# Mutating a nanobody against a Psychrobacter carrier domain

Target, a carrier domain-containing protein from Psychrobacter: MTHEKIMKLVANTIEETFMVDATEVTRDTVAIDISGWDSLSHTILLSNIEDQLDQTLDLEELDFKNVGDLVDFIIKQVNSSL

Starting nanobody: QVQLVESGGGSVQPGESLRLSCQASGRDISGLILAWYRQAPGKQRELVARILFNGRTRYGDSAWGRFTISRDNTRNTVYLQMTSLNVEDTAVYYCNGILPLDPGPMTLKTYWGRGTQVTVSS

The two are predicted to dock like this:
């Protein structure tokens, strides 16, 4: 999957999880900008992304600063399985 | 610091059932993602089941509806109920915990148990 497709998937999942407008989600978006995104709901978001991908993500020790880092992580996980 | 200790493994015959337990210490599990993984000889570790703090579950392909993950927050324990076991289920089963960390809501810390052996043989 391309960066554009993964970015759109992530943005749509953020919209569904937190009830925000997906078109306002960018690579620079941080969790504090989005109401309801905390450490616990972050794990719900990751599970929702896994559902949309139909693929389990390897949730090792992760330290993402923004949505862009999350997108890059997913791309790496998806591409290594190809 | 979280410590996870598995129990309930052993040798069984095909078609039998086992219940694995994982006791957590050092932290209340109510805020953790808990999971069971397994690794058979010569194979990569694979997800068997995962349960979120809100009770939502996800199962790996190998479970086929035969396995059920559950959590008991009052006993600080996560379970894996396995039924209709077959030889292909022979593996070391590991308890896994994932802790969301403050102050970075996108930061996760992972903990592993030592594993418990399950052997299914005729």
């Amino acid at each position: 999957m391309t960066h554009e497709k993964i970015m759109k998937l992530v943005a749509n999942t953020i919209e569904e999880t937190f009830m925000v407008d997906a078109t306002e989600v960018t690579r620079d978006t941080v969790a504090i900008d989005i109401s309801g995104w905390d450490s616990l709901s972050h794990t719900i978001l990751l599970s929702n992304i896994e559902d949309q991908l139909d693929q389990t993500l390897d949730l090792e020790e992760l330290d993402f600063k923004n949505v862009g880092d999350l997108v890059d992580f997913i791309i790496k996980q998806v591409n290594s399985s190809l | 610091q979280v410590q996870l200790v598995e129990s309930g493994g052993g040798s069984v015959q095909p078609g039998e059932s086992l219940r694995l337990s994982c006791q957590a210490s050092g932290r209340d599990i109510s805020g953790l993602i808990l999971a069971w993984y397994r690794q058979a000889p010569g194979k990569q570790r694979e997800l068997v089941a995962r349960i979120l703090f809100n009770g939502r579950t996800r199962y790996g392909d190998s479970a086929w509806g035969r396995f059920t993950i559950s959590r008991d927050n009052t006993r600080n324990t996560v379970y894996l109920q396995m039924t209709s076991l077959n030889v292909e289920d022979t593996a070391v089963y590991y308890c896994n915990g994932i802790l969301p960390l403050d102050p970075g809501p996108m930061t996760l810390k992972t903990y592993w148990g030592r594993g418990t052996q399950v052997t299914v043989s005729s």

The target site includes a helical stretch from Ser39 to Asp51 and an acidic loop from Gln55 to Asn66. Numbering is sequential along each chain and follows no antibody scheme. All structures and effects here are computed, and none has experimental confirmation.

Each step mutates the current lead, the best design so far. The starting nanobody has no reliable predicted placement on the target, so its contacts are unknown.

## Step 1

Problem: What happens with I33L/F53L, which puts leucine into both CDR1 and CDR2?

Solution: Predicted affinity is lower. Both positions stay hydrophobic, but no dependable interface emerges to explain the loss.

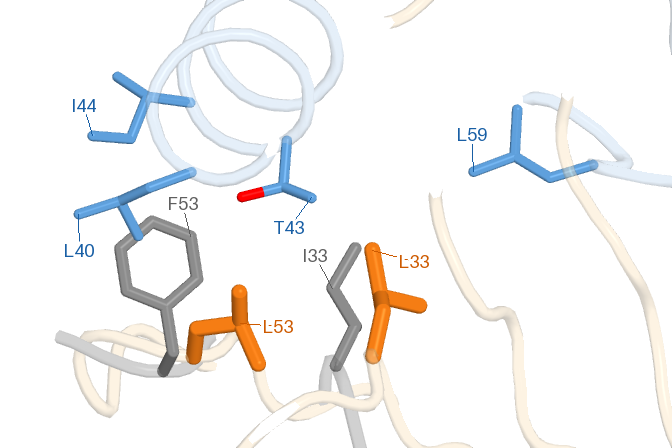
I33L/F53L near target Leu40, Thr43, Ile44 and Leu59, with old side chains gray, new ones orange and target residues blue. Dashes in these pictures mark polar contacts in a single prediction; the text counts only contacts that most of the models share.

## Step 2

Problem: P100M/D102N removes a rigid ring and a negative charge from CDR3. How does it fare?

Solution: The pair is predicted to be damaging. Placement remains uncertain, leaving the cause unknown.

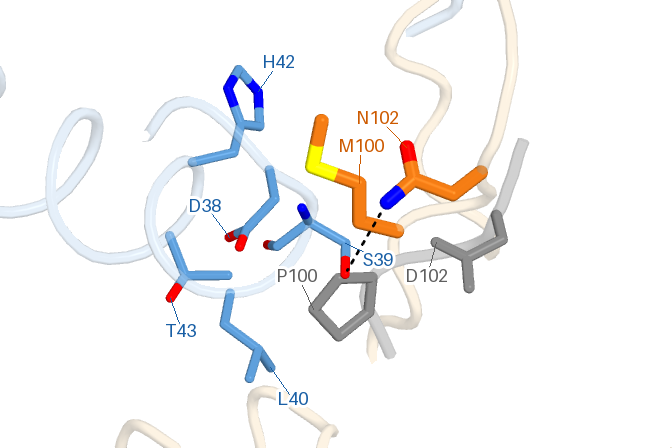
P100M/D102N beside target Asp38, Ser39, His42 and Thr43.

## Step 3

Problem: L52F/L108R makes a CDR2 leucine aromatic and a CDR3 leucine positive. What follows?

Solution: The variant is predicted to bind worse. Despite the acidic site, adding this charge brings no settled interface.

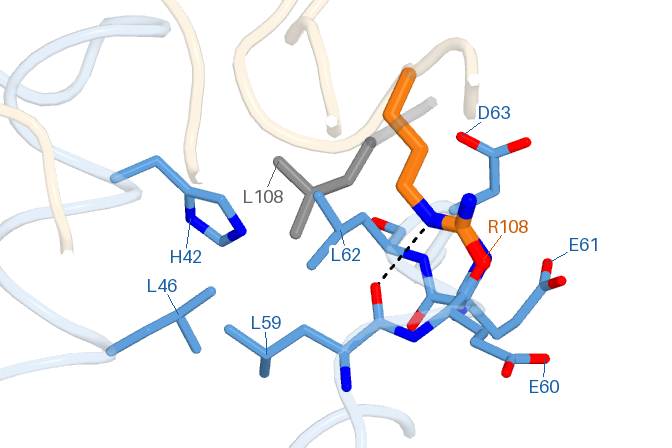
L108R near target Leu59, Glu60, Glu61 and Leu62.

## Step 4

Problem: What does F53A/P105G do by trimming a CDR2 side chain and loosening CDR3?

Solution: It is predicted to be tolerated, with placement still unresolved. The starting sequence remains the current lead.

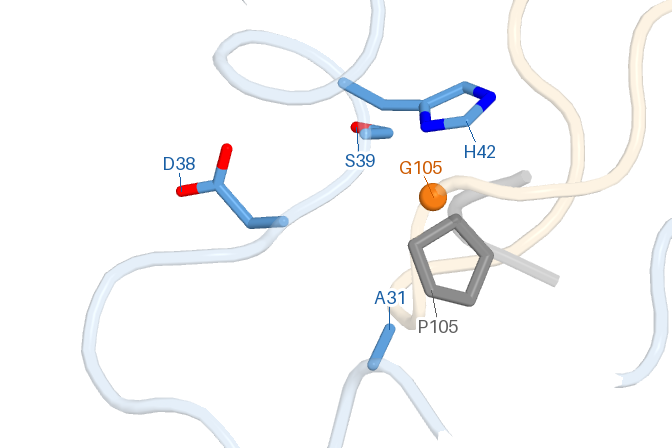
P105G near target Ala31, Asp38, Ser39 and His42.

## Step 5

Problem: Within CDR2, L52P/R58K restricts the backbone and exchanges one positive residue for another. What is the effect?

Solution: The result is a predicted loss. Proline may distort the loop, though there are no trustworthy contacts to check.

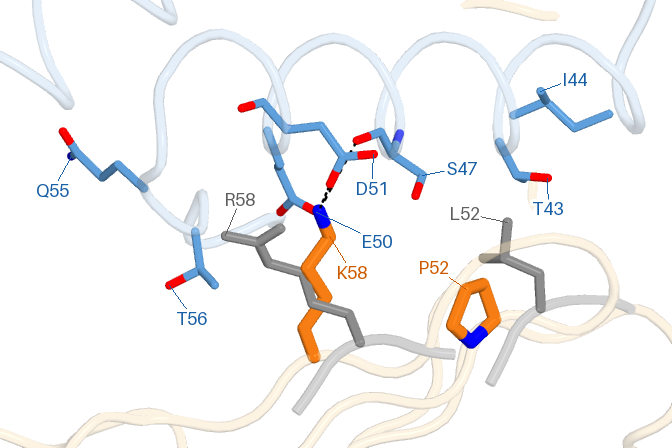
L52P/R58K near target Thr43, Glu50 and Asp51.

## Step 6

Problem: F53L/R58V replaces an aromatic ring and a positive charge in CDR2 with aliphatic groups. How does it compare?

Solution: It is computed to be unfavorable, again without a clear binding geometry. Step 1 shares F53L, but neither step isolates it.

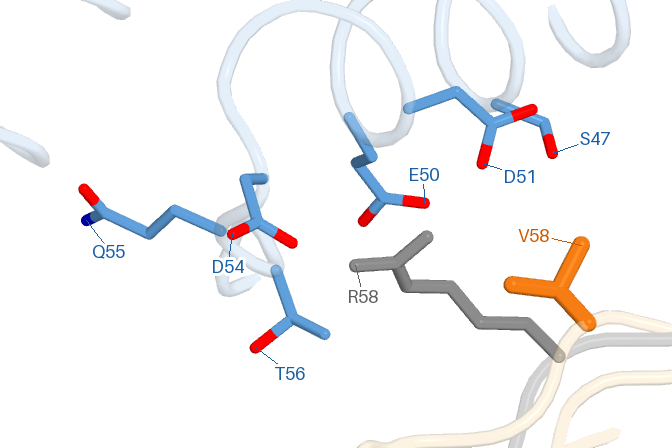
R58V near target Glu50, Asp51 and Thr56.

## Step 7

Problem: G31A/T110E adds a methyl group to CDR1 and an acid to CDR3. What results?

Solution: Predicted affinity is lower. Repulsion from the acidic site is conceivable, but the nanobody's position is too uncertain to tell.

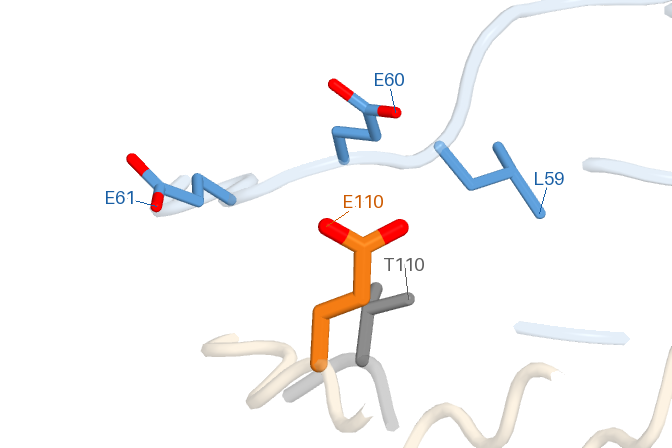
T110E near target Leu59, Glu60 and Glu61.

## Step 8

Problem: In CDR3, G104E/T110A replaces glycine with an acid and shortens a threonine. What results?

Solution: This is predicted to be advantageous and becomes the current lead. The nanobody now has a defined placement, with its Ala110 against target Glu61 and its Glu104 just grazing target Lys65. A small neutral residue may suit that acidic neighbor, or losing glycine may steady CDR3; neither mutation can be credited alone.

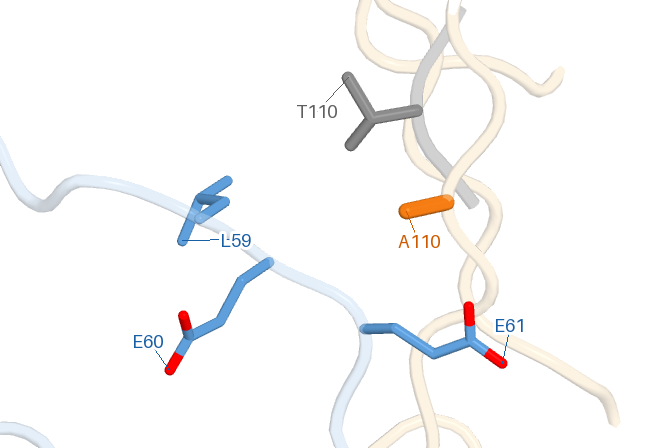
T110A beside target Leu59, Glu60 and Glu61.

## Step 9

Problem: In CDR3, Pro100 rests on target Ser39, His42 and Thr43. Binder Pro105 meets target Ala31, Trp37, Asp38 and His42, with a backbone hydrogen bond to that histidine. What does P100V/P105G do?

Solution: It brings a large predicted loss, and the placement becomes unreliable. Removing both prolines probably leaves the loop too flexible.

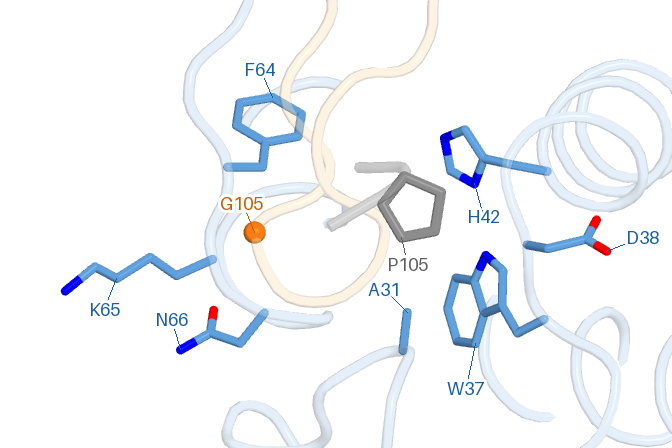
P105G laid onto the earlier design's pose, near target Ala31, Trp37, Asp38 and His42.

## Step 10

Problem: D28S/P105G changes CDR1's Asp28, which has no lasting target contact, and the proline beside target Trp37. How does it fare?

Solution: It is predicted to bind worse and has no dependable interface. Losing the proline is the likelier cause, given its contacts.

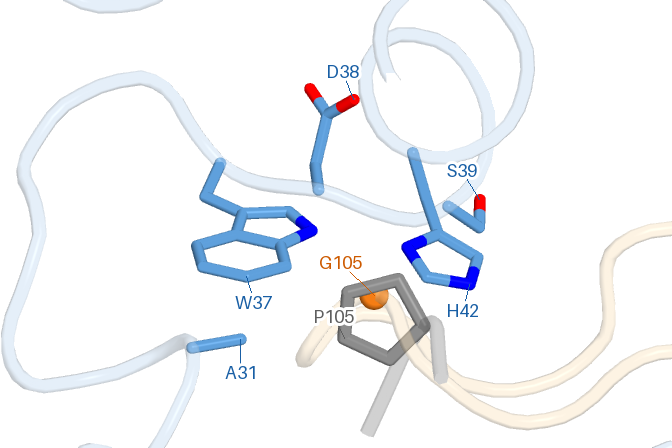
P105G near target Ala31, Trp37, Asp38 and His42.

## Step 11

Problem: Binder Phe53 lies against target Leu40 and Ile44. What happens with F53P/P105G, which also replaces the proline beside target Trp37?

Solution: The pair is computed to be unfavorable. Binder Pro53 touches only target Leu40, and binder Gly105 keeps only the backbone bond to target His42. CDR3 gains hydrogen bonds to target Trp37 and Ser39, but its Pro100 leaves target His42 and Thr43, and its Ile98 leaves target Glu60. The looser loop seems to settle less snugly.

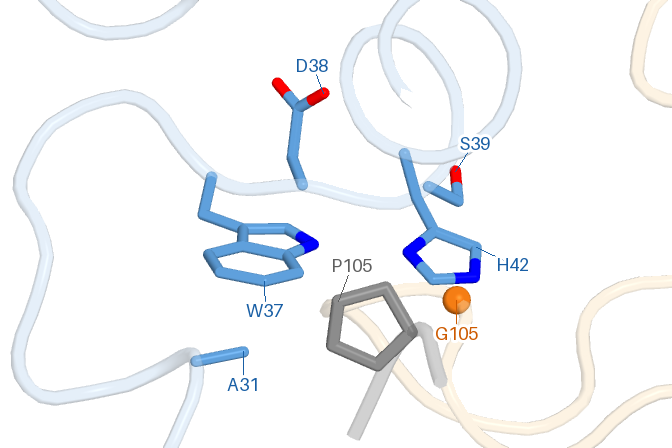
P105G beside target Trp37, Ser39 and His42.

## Step 12

Problem: Binder Ile33 touches target Thr43 and Leu59, while binder Pro100 covers target Ser39, His42 and Thr43. What comes of I33V/P100V?

Solution: Predicted affinity is about the same, and the current lead stays. Binder Val33 loses target Leu59 and binder Val100 loses target Thr43, with a few contacts lost elsewhere. Compact valines may preserve enough of the fit.

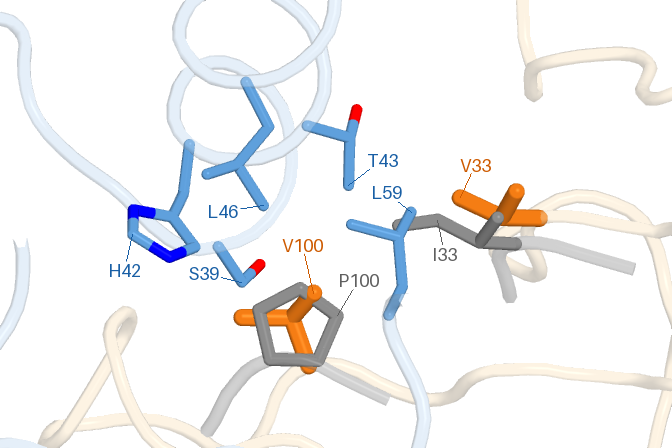
I33V/P100V near target Ser39, His42, Thr43 and Leu59.

## Step 13

Problem: CDR2's Arg50 forms a salt bridge with target Glu50, hydrogen-bonds to the target Leu57 backbone and touches target Leu59. What does R50W/P100Y do by placing aromatics here and beside target His42?

Solution: It is predicted to be severely damaging, and no credible placement remains. Lost charge pairing, crowding by the large rings, or both could be responsible.

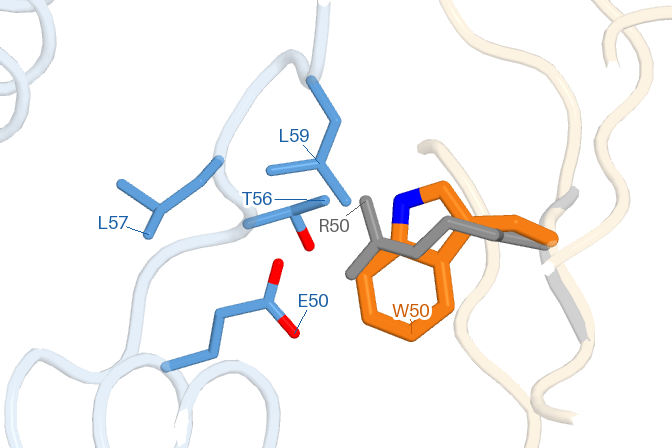
R50W laid onto the earlier design's pose, near target Glu50, Leu57 and Leu59.

## Step 14

Problem: CDR3's Thr107 hydrogen-bonds to the backbone of target Phe64, and its Pro105 sits against target Trp37 and His42. How does P105V/T107W compare?

Solution: Predicted affinity is lower, and the interface is no longer well defined. Tryptophan lacks threonine's hydroxyl and valine lacks proline's ring, so either could unsettle the loop.

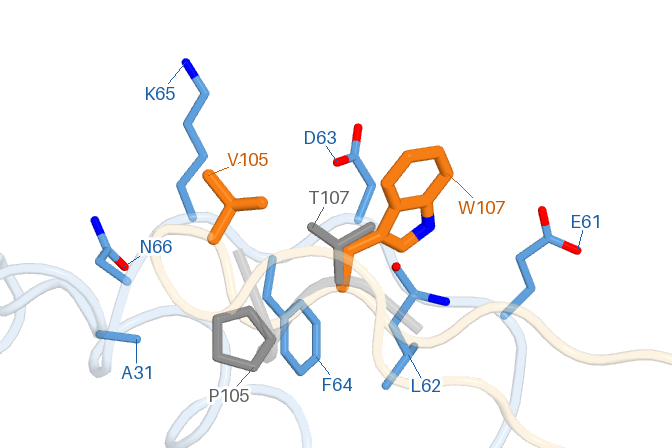
P105V/T107W laid onto the earlier design's pose, near target Ala31, Asp63 and Phe64.

## Step 15

Problem: Binder Leu52 contacts target Thr43. Binder Arg58 lies along target Glu50 and Thr56, forming salt bridges with target Glu50 and Asp51. What follows from L52K/R58S?

Solution: The variant is predicted to bind far worse and cannot be placed reliably. Serine cannot supply those salt bridges, and lysine may be costly to bury against the helix.

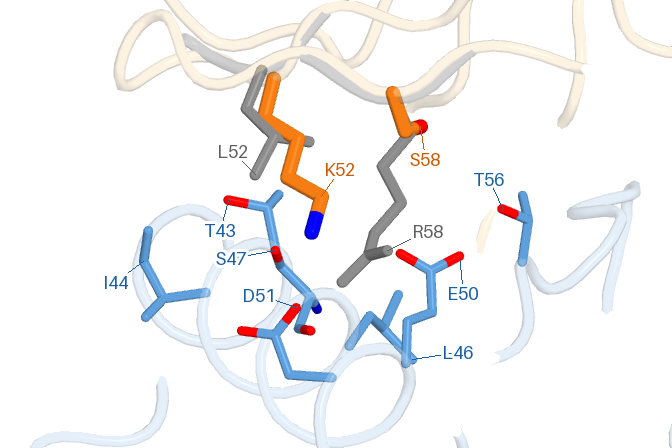
L52K/R58S laid onto the earlier design's pose, near target Thr43, Glu50 and Asp51.

## Step 16

Problem: CDR3's Asp102 hydrogen-bonds to the side chain and backbone of target Ser39. Binder Met106 nestles among target Val30, Trp37, His42, Phe64, Asn66, Val67 and Leu70. What does D102Q/M106L do?

Solution: It is predicted to be tolerated but is not carried forward. Binder Gln102 touches target Asp38 and bonds to target Ser39, while binder Leu106 keeps the pocket contacts except the valines. CDR3 gains hydrogen bonds to target Ala31 and Ser39, but binder Arg56 loses its bond to target Asn48. These changes may cancel.

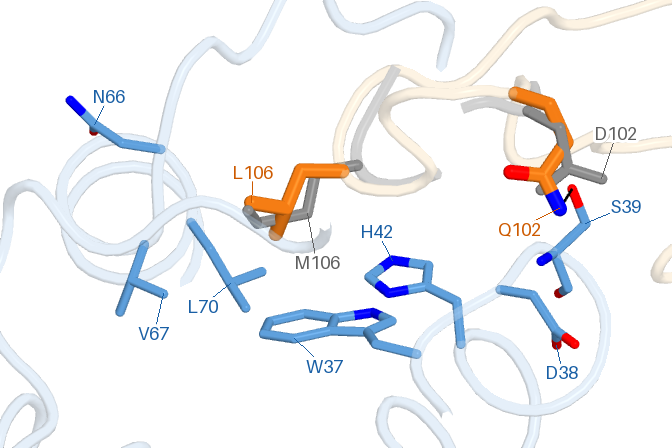
D102Q/M106L among target Trp37, Asp38, Ser39, His42 and Leu70.

## Step 17

Problem: F53P/D102Q replaces the ring against target Leu40 and Ile44 and the acid bonded to target Ser39. What is the effect?

Solution: A large predicted gain makes this the current lead. Binder Pro53 meets target Leu40 and Thr43, and binder Gln102 meets target Asp38 and Ser39. New hydrogen bonds join binder Tyr37 to target Asp58, the binder Pro100 backbone to target Ser39, and binder Glu104 to the target Ala31 backbone, although some packing elsewhere is lost.

Proline may stiffen CDR2 while glutamine removes a negative charge near target Asp38. Each mutation appears earlier without a gain, so they may cooperate, or their earlier partners may have masked a benefit.

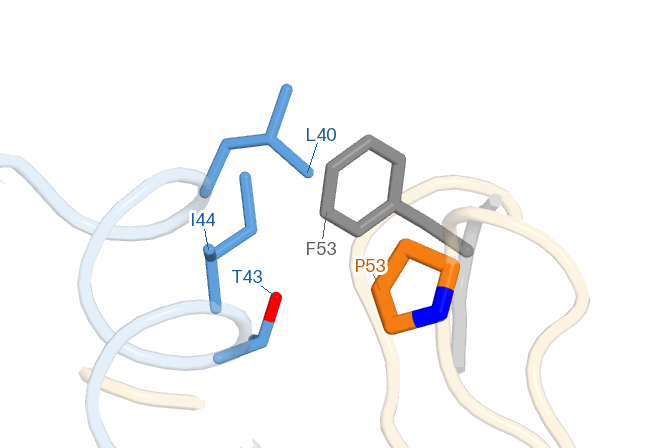
F53P beside target Leu40, Thr43 and Ile44.

## Step 18

Problem: CDR1's Gly31 makes no persistent target contact. Binder Pro100 now bonds to target Ser39 as well as touching target His42 and Thr43. What does G31N/P100V do?

Solution: It is computed to be strongly unfavorable. Binder Asn31 finds no steady partner, and binder Val100 loses both the bond to target Ser39 and the contact with target Thr43. The bonds to target Asp58 and Ala31 also vanish. Since step 12 tolerates P100V, the newer arrangement may depend more on proline, or G31N may contribute.

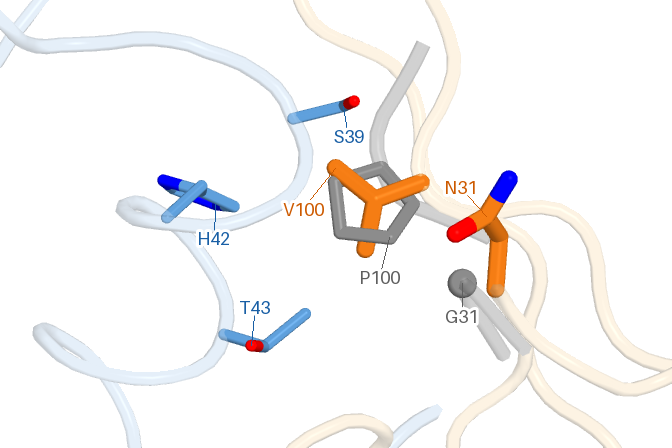
G31N/P100V with target Ser39, His42 and Thr43.

## The resulting design

The best design carries F53P/D102Q/G104E/T110A, from steps 8 and 17. It is predicted to bind far better than the start, with moderate confidence in the modelled interface.

Final nanobody: QVQLVESGGGSVQPGESLRLSCQASGRDISGLILAWYRQAPGKQRELVARILPNGRTRYGDSAWGRFTISRDNTRNTVYLQMTSLNVEDTAVYYCNGILPLQPEPMTLKAYWGRGTQVTVSS

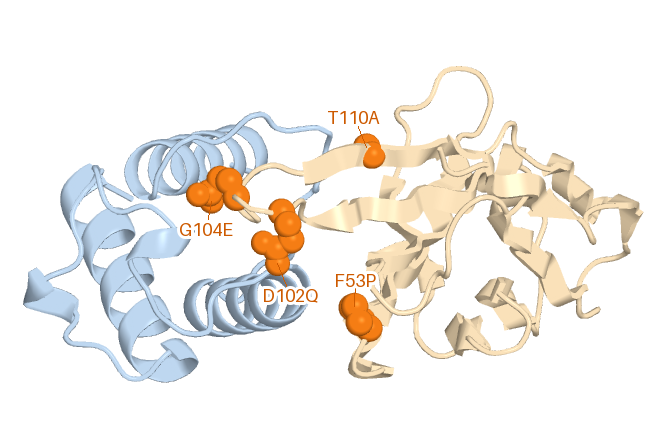
The whole final complex, with the target pale blue, the binder pale orange and side chains that differ from the start as orange spheres.

## What this target wants

The predictions favor a firmly shaped CDR3 around target His42, with binder Pro100 and Pro105 against it and a hydrophobic residue, methionine or possibly leucine, at binder position 106. Binder Thr107 and Leu108 hydrogen-bond to the target loop's backbone, while binder Ile33 and Ile98 cover target Leu59.

They also favor positive side chains opposite the target's acids: binder Arg50, Arg56 and Arg58 at target Glu50 and Asp51, and binder Lys109 at target Glu61. On the binder, compact Pro53 with neutral Gln102, and Glu104 with small Ala110, are supported only as pairs.

The predictions argue against loosening CDR3 with glycine at position 105, stripping the charge from binder position 50 or 58, and placing bulky aromatics at binder positions 50, 100 or 107, though each of these warnings also rests on paired mutations.